# Building a helical binder against a TraR/DksA family regulator

Our target is a TraR/DksA family transcriptional regulator from an Anaerolineae bacterium.

Target sequence: MNLAETLRFRHLLERERERARRQIARPLPTAMTSPQADALDCAADLSLWTIAQATHLAARRRLAQVEMALARLETGAYGICQRCGEPIDVARLEVLPAATLCVDCQRRVEREES

Starting binder, the first reference: NPEEERLKFEKAREELMELIAFLMDEAAGKPELYEELSKLMAEAKEAETREELMAAISKAEELAKKVYP

Computed backbone of the complex, before any changes:
């Protein structure tokens, strides 16, 4: 992978890292102290809190993936499938810069984790 | 109080839109789900009443379960 590609993927990964960090740092609604609250207004707040919790957890997972990808970029291991050792298509990396598996291995893992 | 209620509405809509955007990123590999979330984003942007916003929030929660099964 040439220097220009390396710099481009580093910038993409740094943007993804910042995005994930902002999502993790986002305050959750504090007004949601009890699901049994007396007002119907709390139902909307509870739903937003529930979605926010799910996205928060996903953001933590994404941050871990991005941090690993940045570390691999620095060691020259970026873009190599962690399961089969083959290069990951650049087109895949352009869409999913933190990808650790090629398309085939990703499909295998998704079947095994079902 | 009307100004405070309007700001609360706008804040909730902004929060919903940020959550939908994140869900859309998570659904990038699932075109049908991504399209549903994109339509929901438009609904959230156009929501002008409490009922419209609450309906969009409820749909977002339903779609989030599909994003994270």
């Amino acid at each position: 992978m040439n220097l220009a590609e390396t710099l481009r993927f580093r910038h993409l990964l740094e943007r993804e890292r910042e995005r994930a960090r902002r999502q993790i740092a986002r305050p959750l609604p504090t007004a949601m102290t009890s699901p049994q609250a007396d007002a119907l207004d709390c139902a909307a707040d509870l739903s937003l809190w529930t979605i926010a919790q799910a996205t928060h957890l996903a953001a933590r997972r994404r941050l871990a993936q991005v941090e690993m990808a940045l570390a691999r970029l620095e060691t020259g291991a970026y873009g190599i499938c962690q399961r089969c050792g083959e290069p990951i298509d650049v087109a895949r990396l352009e869409v999913l810069p933190a990808a650790t598996l090629c398309v085939d291995c990703q499909r295998r893992v998704e079947r095994e984790e079902s | 109080n009307p100004e405070e209620e309007r700001l609360k509405f706008e804040k909730a809509r902004e929060e919903l839109m940020e959550l939908i955007a994140f869900l859309m990123d998570e659904a990038a590999g699932k075109p049908e789900l991504y399209e549903e979330l994109s339509k929901l984003m438009a609904e959230a942007k156009e929501a002008e009443t409490r009922e419209e916003l609450m309906a969009a929030i409820s749909k977002a929660e339903e779609l989030a379960k599909k994003v994270y099964p």

Everything said here about structure or binding comes from computation, and nothing has been measured.

## The middle of helix 1 and the C-terminal tyrosine

The first mutant is L19H/F22N/L23S/Y68L. In the reference, binder Leu19 lies against target Arg26, Ile51 and Ala52. Phe22 covers Gln23 and Thr55, Leu23 also meets Thr55, and Tyr68, in the loop after helix 3, rests on Ala54 and Ala58. What would you guess?

Predicted affinity hardly moves, so the reference stays. The modelled pose shifts. His19 now sits against Leu48, Ile51 and Ala52, Asn22 hydrogen-bonds to Arg26, Ser23 makes only marginal contact, and Leu68 reaches Leu57 and Ala58. Perhaps the new polar contact and the shifted pose offset the lost nonpolar surface.

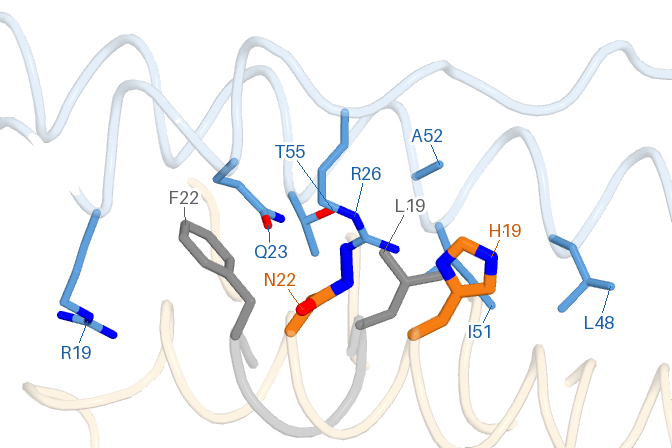
Close-up of L19H and F22N with target residues Gln23, Arg26, Ile51 and Thr55; the old side chains are gray, the new ones orange and the target's residues blue. Here and below, any dashes link polar atoms that lie close in one sampled model; the description keeps to bonds found in a majority of the models.

Next comes E15R/E18W/L23Q/Y68W, again on the starting design. Glu15 has slight contact with target Leu48, while Glu18 forms a salt bridge with Arg26. Leu23 and Tyr68 hold the places we have just seen.

This mutant is predicted to destabilize the complex severely, and the reference stays. No dependable pose emerges, so there are no new contacts to read. Trp18 cannot keep the charge pair with Arg26, which may contribute, but four mutations arrive together.

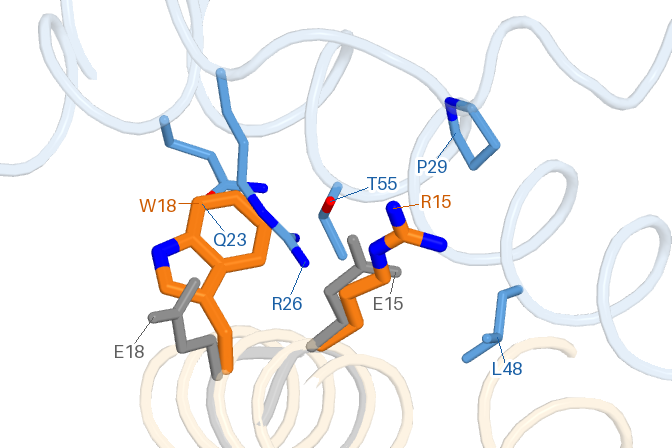
Close-up of E15R and E18W, with the variant laid onto the earlier design's pose, near target residues Arg26, Pro29 and Leu48.

The mutant E15R/E26Q returns to position 15 and adds Glu26, whose salt bridge is with target Arg62.

Predicted affinity again falls sharply, and the reference is kept. The binding pose is again unreliable. Gln26 has no charge to offer Arg62, and Arg15 brings a positive charge to a side of the helix that faces Arg26. Either could hurt; this pair cannot tell us which.

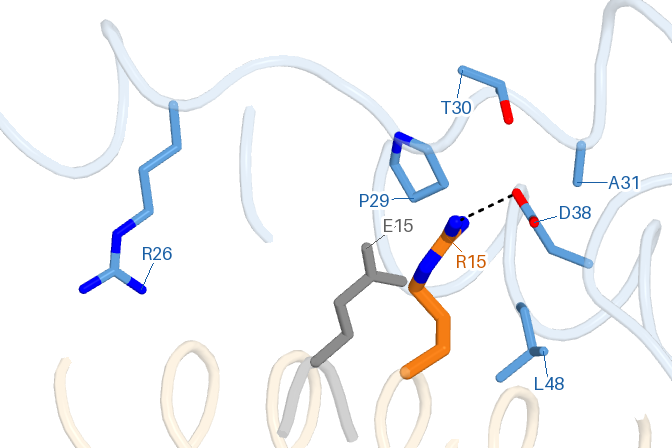
Close-up of E15R with target residues Arg26, Pro29, Asp38 and Leu48.

Now L19Y/L23M/I57M/Y68F, which mostly swaps one nonpolar or aromatic side chain for another. The new position is Ile57, on helix 3, which sits against target Leu48.

The computed affinity is essentially unchanged, and the reference stays. Tyr19 spreads over Arg26, Leu48, Ile51, Ala52 and Thr55. Met57 touches Ala44 as well as Leu48, and Phe68 covers Ala54, Thr55 and Ala58. Against that, Met23 retreats to a marginal contact with Ile51, and Leu16 lets go of Leu48. Gains and losses plausibly cancel.

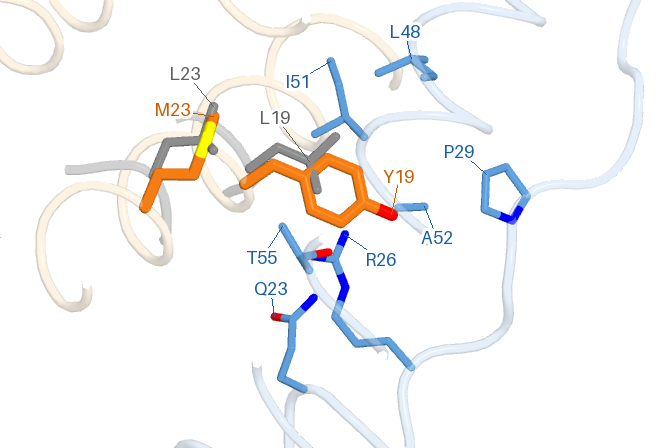
Close-up of L19Y and L23M with target residues Arg26, Leu48, Ile51, Ala52 and Thr55.

A smaller change follows: L23V/A60I. Leu23 meets Thr55, and Ala60, on helix 3, just brushes Ile51.

Despite its modest look, the mutant is expected to reduce affinity greatly, and the reference stands. There is no trustworthy pose to inspect. The contacts do not explain so large a drop, since both new side chains are nonpolar, like the old ones.

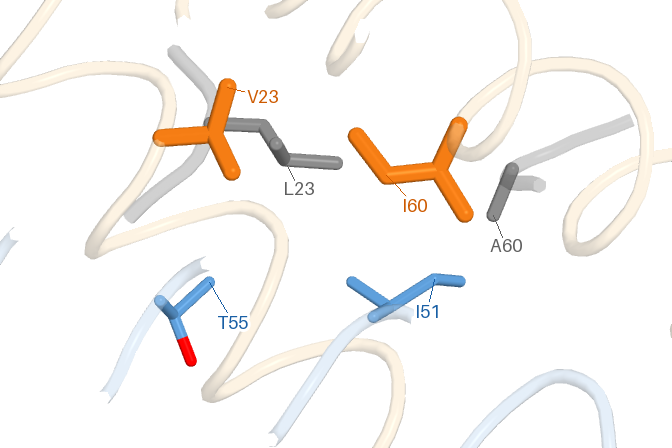
Close-up of L23V and A60I with target residues Ile51 and Thr55.

The mutant L19D/F22I/L23T/Y68F puts a negative charge at position 19, where leucine has been touching Arg26, Ile51 and Ala52. The other three positions are familiar.

Predicted affinity stays about level, and so does the reference. Asp19 forms a salt bridge with Arg26 and a hydrogen bond to Thr55. Ile22 keeps Gln23 and Thr55, Phe68 keeps its alanines and adds Thr55, but Thr23 has little hold on Thr55. The new charge pair may be paying for nonpolar contact lost nearby.

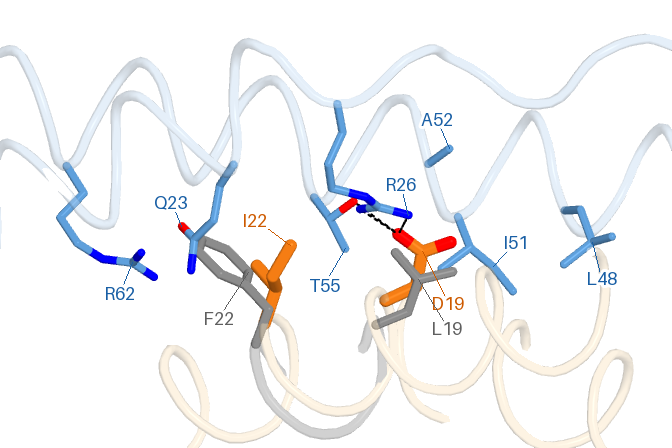
Close-up of L19D and F22I with target residues Gln23, Arg26, Ile51 and Thr55.

## Helix 3 beside the target's Leu40 to Leu48 stretch

We move to A21D/M54F. Ala21, on helix 1, has no steady target contact. Met54, on helix 3, sits on target Ala44.

This mutant is expected to enhance affinity, and it becomes the new reference. Phe54 now covers Leu40 and Asp41 as well as Ala44, while Asp21 still touches nothing steadily. The broader aromatic side chain is the likelier source of the gain, though the two mutations were not separated.

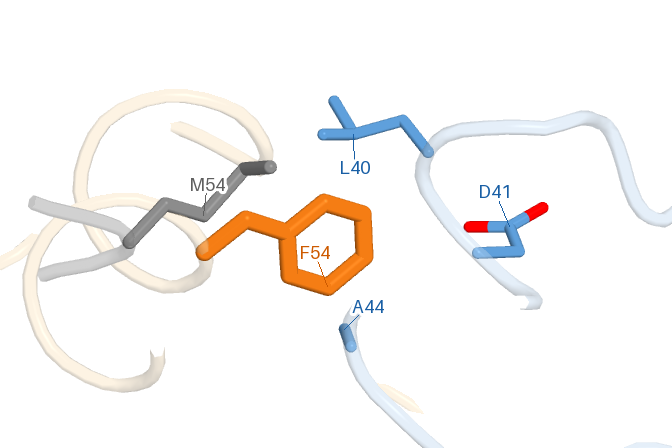
Close-up of M54F with target residues Leu40, Asp41 and Ala44.

On that reference we try E15Q/Y68F. Glu15 now lies against target Pro29, and Tyr68 against Ala54, Thr55 and Ala58.

There is no meaningful change in predicted affinity, so the reference remains. Gln15 has only loose contact with Pro29 and Leu48, while Phe68 keeps all three of tyrosine's partners. The ring seems to matter more here than the hydroxyl.

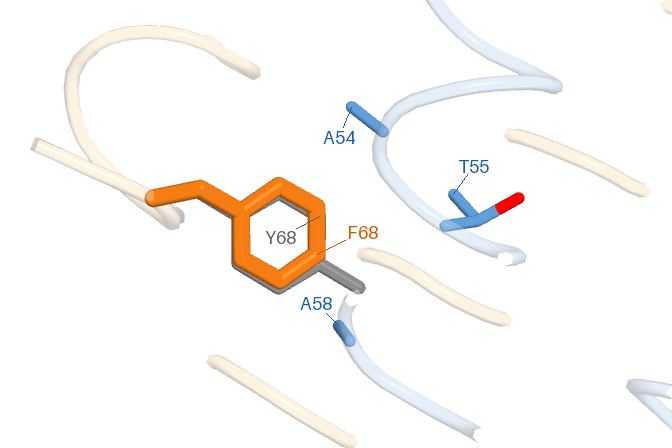
Close-up of Y68F with target residues Ala54, Thr55 and Ala58.

Then A12I/L16E/F54L/I57M. Ala12 grazes Leu48, and Leu16 sits squarely on it. Phe54 covers Leu40, Asp41 and Ala44; Ile57 covers Ala44, Ser47 and Leu48.

The complex is predicted to be strongly destabilized, and the reference is retained. Once more the pose cannot be trusted. Glu16 would set a charge against nonpolar Leu48, a plausible problem, but the other three changes share the blame.

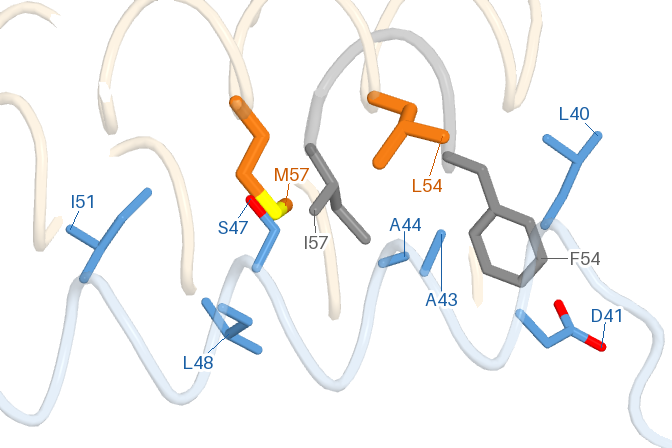
Close-up of I57M and F54L with target residues Leu40, Asp41, Ala44 and Leu48.

## Charges along helix 1

The next mutant is A12R/L19D. Ala12 still grazes Leu48, and Leu19 touches Ile51 and Ala52.

Predicted affinity rises, and this mutant is the new reference. Arg12 forms salt bridges with Asp41 and Asp45 and also lies on Leu48. Asp19 pairs with Arg26 and hydrogen-bonds to Thr55. Lys8 loses its bridge to Asp41, and Leu16 loses Leu48. Opposite charges now meet at two places, which probably helps, but we cannot divide the credit.

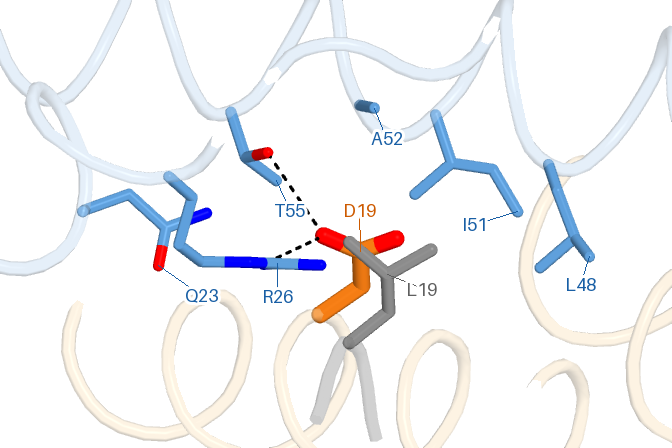
Close-up of L19D with target residues Arg26, Ile51, Ala52 and Thr55.

Would an aromatic ring serve as well at position 12? The mutant is R12Y/A28I. Arg12 holds Asp41, Asp45 and Leu48; Ala28, in the loop after helix 1, skims Val95.

The prediction comes out nearly even, and the reference is not replaced. Tyr12 contacts Met32, Asp45 and Leu48, with a hydrogen bond to Asp45. Lys8 regains its salt bridge with Asp41, which may compensate for the charge lost at position 12. Ile28 has no more hold on Val95 than alanine had.

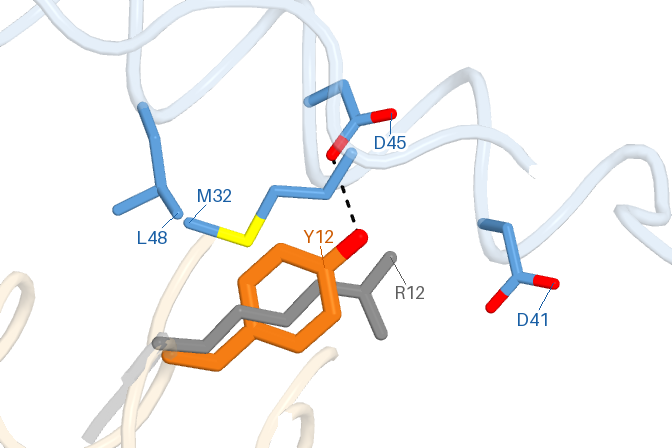
Close-up of R12Y with target residues Met32, Asp41, Asp45 and Leu48.

In D19S/D21S/R50K/I57M, Asp19 starts with its salt bridge to Arg26, a hydrogen bond to Thr55 and contact with Ile51. Asp21 has no steady partner. Arg50, on helix 3, bridges Asp38 and Asp41, and Ile57 lies on Ser47 and Leu48.

This one is predicted to reduce affinity, and the reference holds. Ser19 keeps only a hydrogen bond to Arg26. Ser21 gains one to Arg19, Lys50 preserves both salt bridges, and Met57 adds Ala44. The missing negative charge at position 19 is a reasonable suspect, not a proven one.

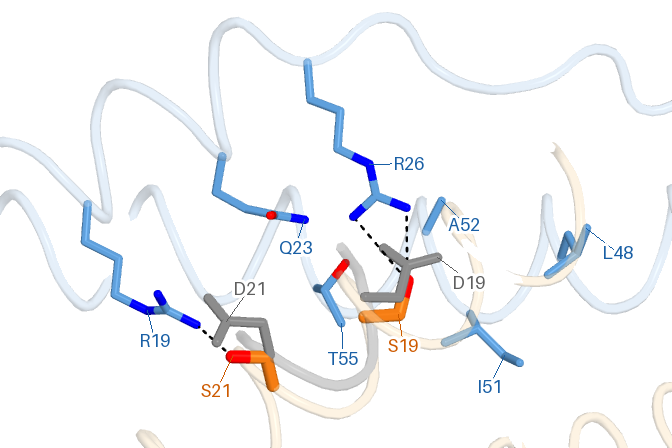
Close-up of D19S and D21S with target residues Arg19, Arg26, Ile51 and Thr55.

## The loop, helix 3 and the target's acidic patch

The mutant G29D/K39E/R50K/F54L spans three regions. Gly29, in the loop, skims Val95 and Leu96; Lys39, on helix 2, touches nothing steadily; Arg50 and Phe54 keep their acidic and nonpolar partners.

Predicted affinity is about the same, so the reference carries on. Asp29 settles on Leu96, and Glu39 remains free of the target. Lys50 again bridges Asp38 and Asp41. Leu54 holds Leu40 and Ala44 but misses Asp41. Lysine seems able to replace arginine at position 50 because it keeps the positive charge.

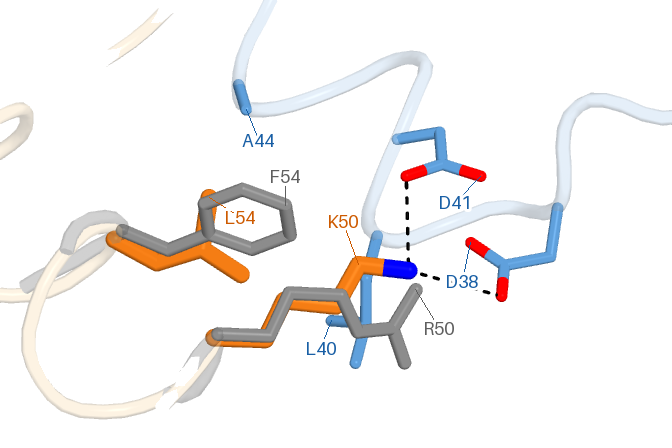
Close-up of R50K and F54L with target residues Asp38, Leu40, Asp41 and Ala44.

Next, E15S/D19M/A28I/Y68H. The backbone of residue 15 hydrogen-bonds to target Arg26, and the side chain of Asp19 forms a salt bridge with the same arginine. Ala28 skims Val95; Tyr68 rests on Ala54 and Ala58.

Affinity is predicted to fall, and the reference stays. Met19 gathers Leu48, Ile51 and Ala52 but gives up Arg26 and Thr55. Ser15 has no steady contact, and His68 keeps only Ala58. Ile28 does gain Val95 and Leu96. Losing the charge pair with Arg26 probably costs something, alongside the other changes.

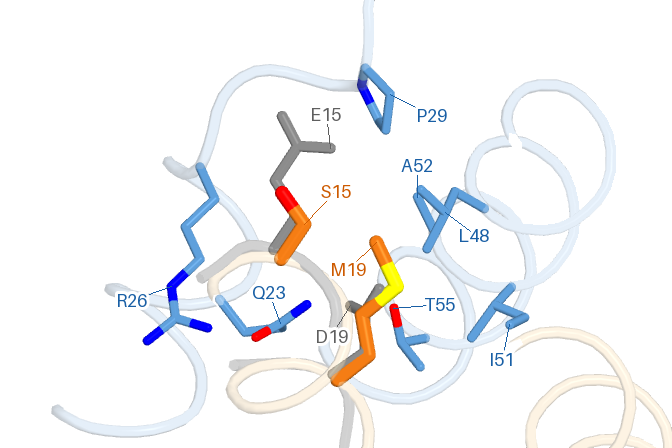
Close-up of D19M and E15S with target residues Arg26, Leu48, Ile51, Ala52 and Thr55.

The mutant K11R/D25G/R50K/A64T follows. Lys11 and Ala64 have no steady target contact. Asp25 forms a salt bridge with Arg19, and Arg50 bridges Asp38 and Asp41.

The mutant is predicted to stabilize the complex, and it becomes the reference. Arg11 forms a salt bridge with Asp45, and Leu16 is back on Leu48. Lys50 keeps Asp41 but not Asp38, Thr64 only grazes Ile51 and Ala54, and Gly25 gives up the bridge to Arg19. The new charge pair at position 11 may outweigh those losses, though nothing isolates it.

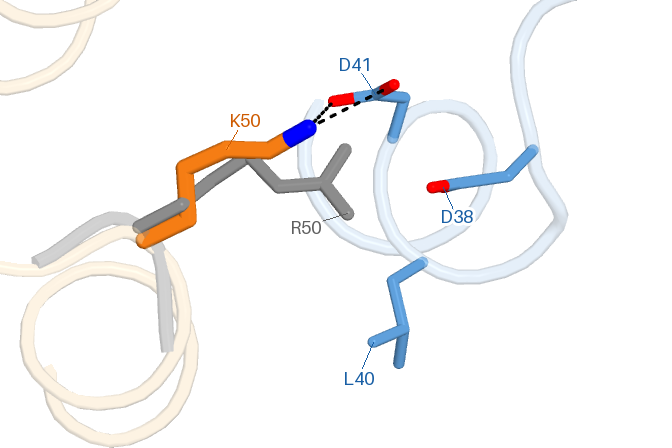
Close-up of R50K with target residues Asp38, Leu40 and Asp41.

Finally, F54V/I57L/A60Y/Y68D. Phe54 covers Leu40, Asp41 and Ala44; Ile57 covers Ser47 and Leu48; Ala60 brushes Ile51; Tyr68 sits on Ala54 and Ala58.

Predicted affinity drops, and the reference is unchanged. Val54 reaches only Ala44, and Asp68 has no steady contact. Leu57 adds Ala44 and Tyr60 settles on Ile51, but Leu16 loses Leu48 and Leu23 loses Thr55. Smaller nonpolar surface at 54 and a charge beside alanines at 68 both fit the drop.

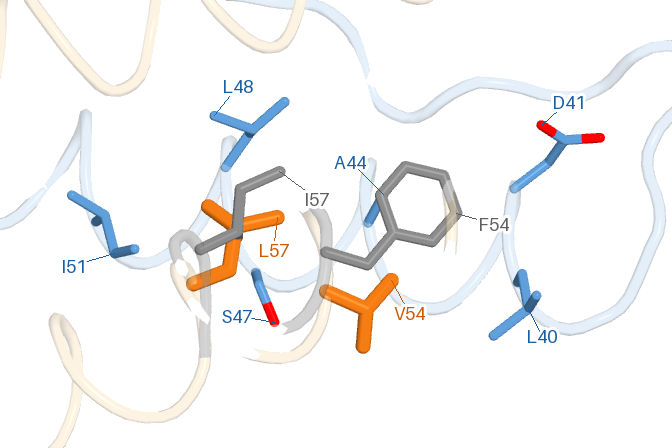
Close-up of I57L and F54V with target residues Leu40, Asp41, Ala44, Ser47 and Leu48.

## The whole interface

The overall best is therefore the K11R/D25G/R50K/A64T mutant, which also carries A12R, L19D, A21D and M54F. Its predicted affinity is far above that of the starting design.

Final sequence: NPEEERLKFERRREELMEDIDFLMGEAAGKPELYEELSKLMAEAKEAETKEELFAAISKAEELTKKVYP

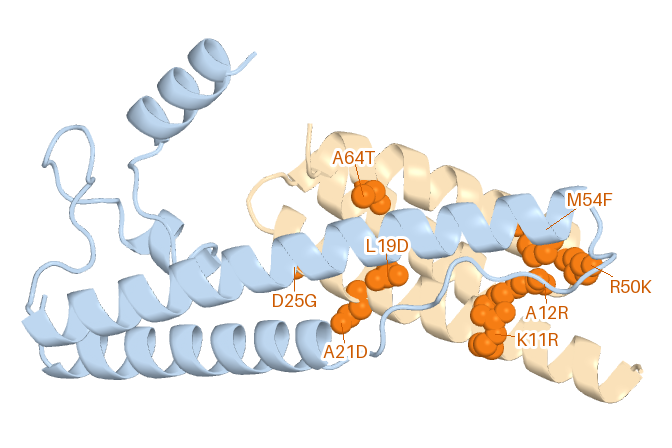
The whole final complex, with the target pale blue, the binder pale orange and the side chains that differ from the start shown as orange spheres.

## What this target wants from a binder

The predictions favor a binder that matches charge around a nonpolar center. Toward target Asp41 and Asp45, they favor positive side chains at binder positions 11, 12 and 50. Lysine and arginine both work at 50, and tyrosine at 12 comes out about even. Toward Arg26, they favor Glu18 and Asp19. Aspartate at 19 is no better than leucine in one combination but belongs to a gain in another, so its value may depend on its neighbors. Glu26, facing Arg62, is also worth keeping.

Between these charges, the predictions favor nonpolar side chains: Leu16 and Ile57 against Leu48, and Phe54 over Leu40 and Ala44. Leucine at 54 is tolerated in one combination, while valine appears in a weaker one. Position 22 accepts isoleucine or even asparagine without a clear change, and position 68 suits tyrosine or phenylalanine beside Ala54 and Ala58.

What to avoid is less certain, because the mutations came in groups. Arginine at 15 appears in two severe losses, glutamate at 16 in another, and tryptophan at 68 in one of the first two. Histidine and aspartate at 68 accompany plainer losses. The safest reading is to keep charges opposite their partners, keep the center nonpolar, and test doubtful mutations one at a time.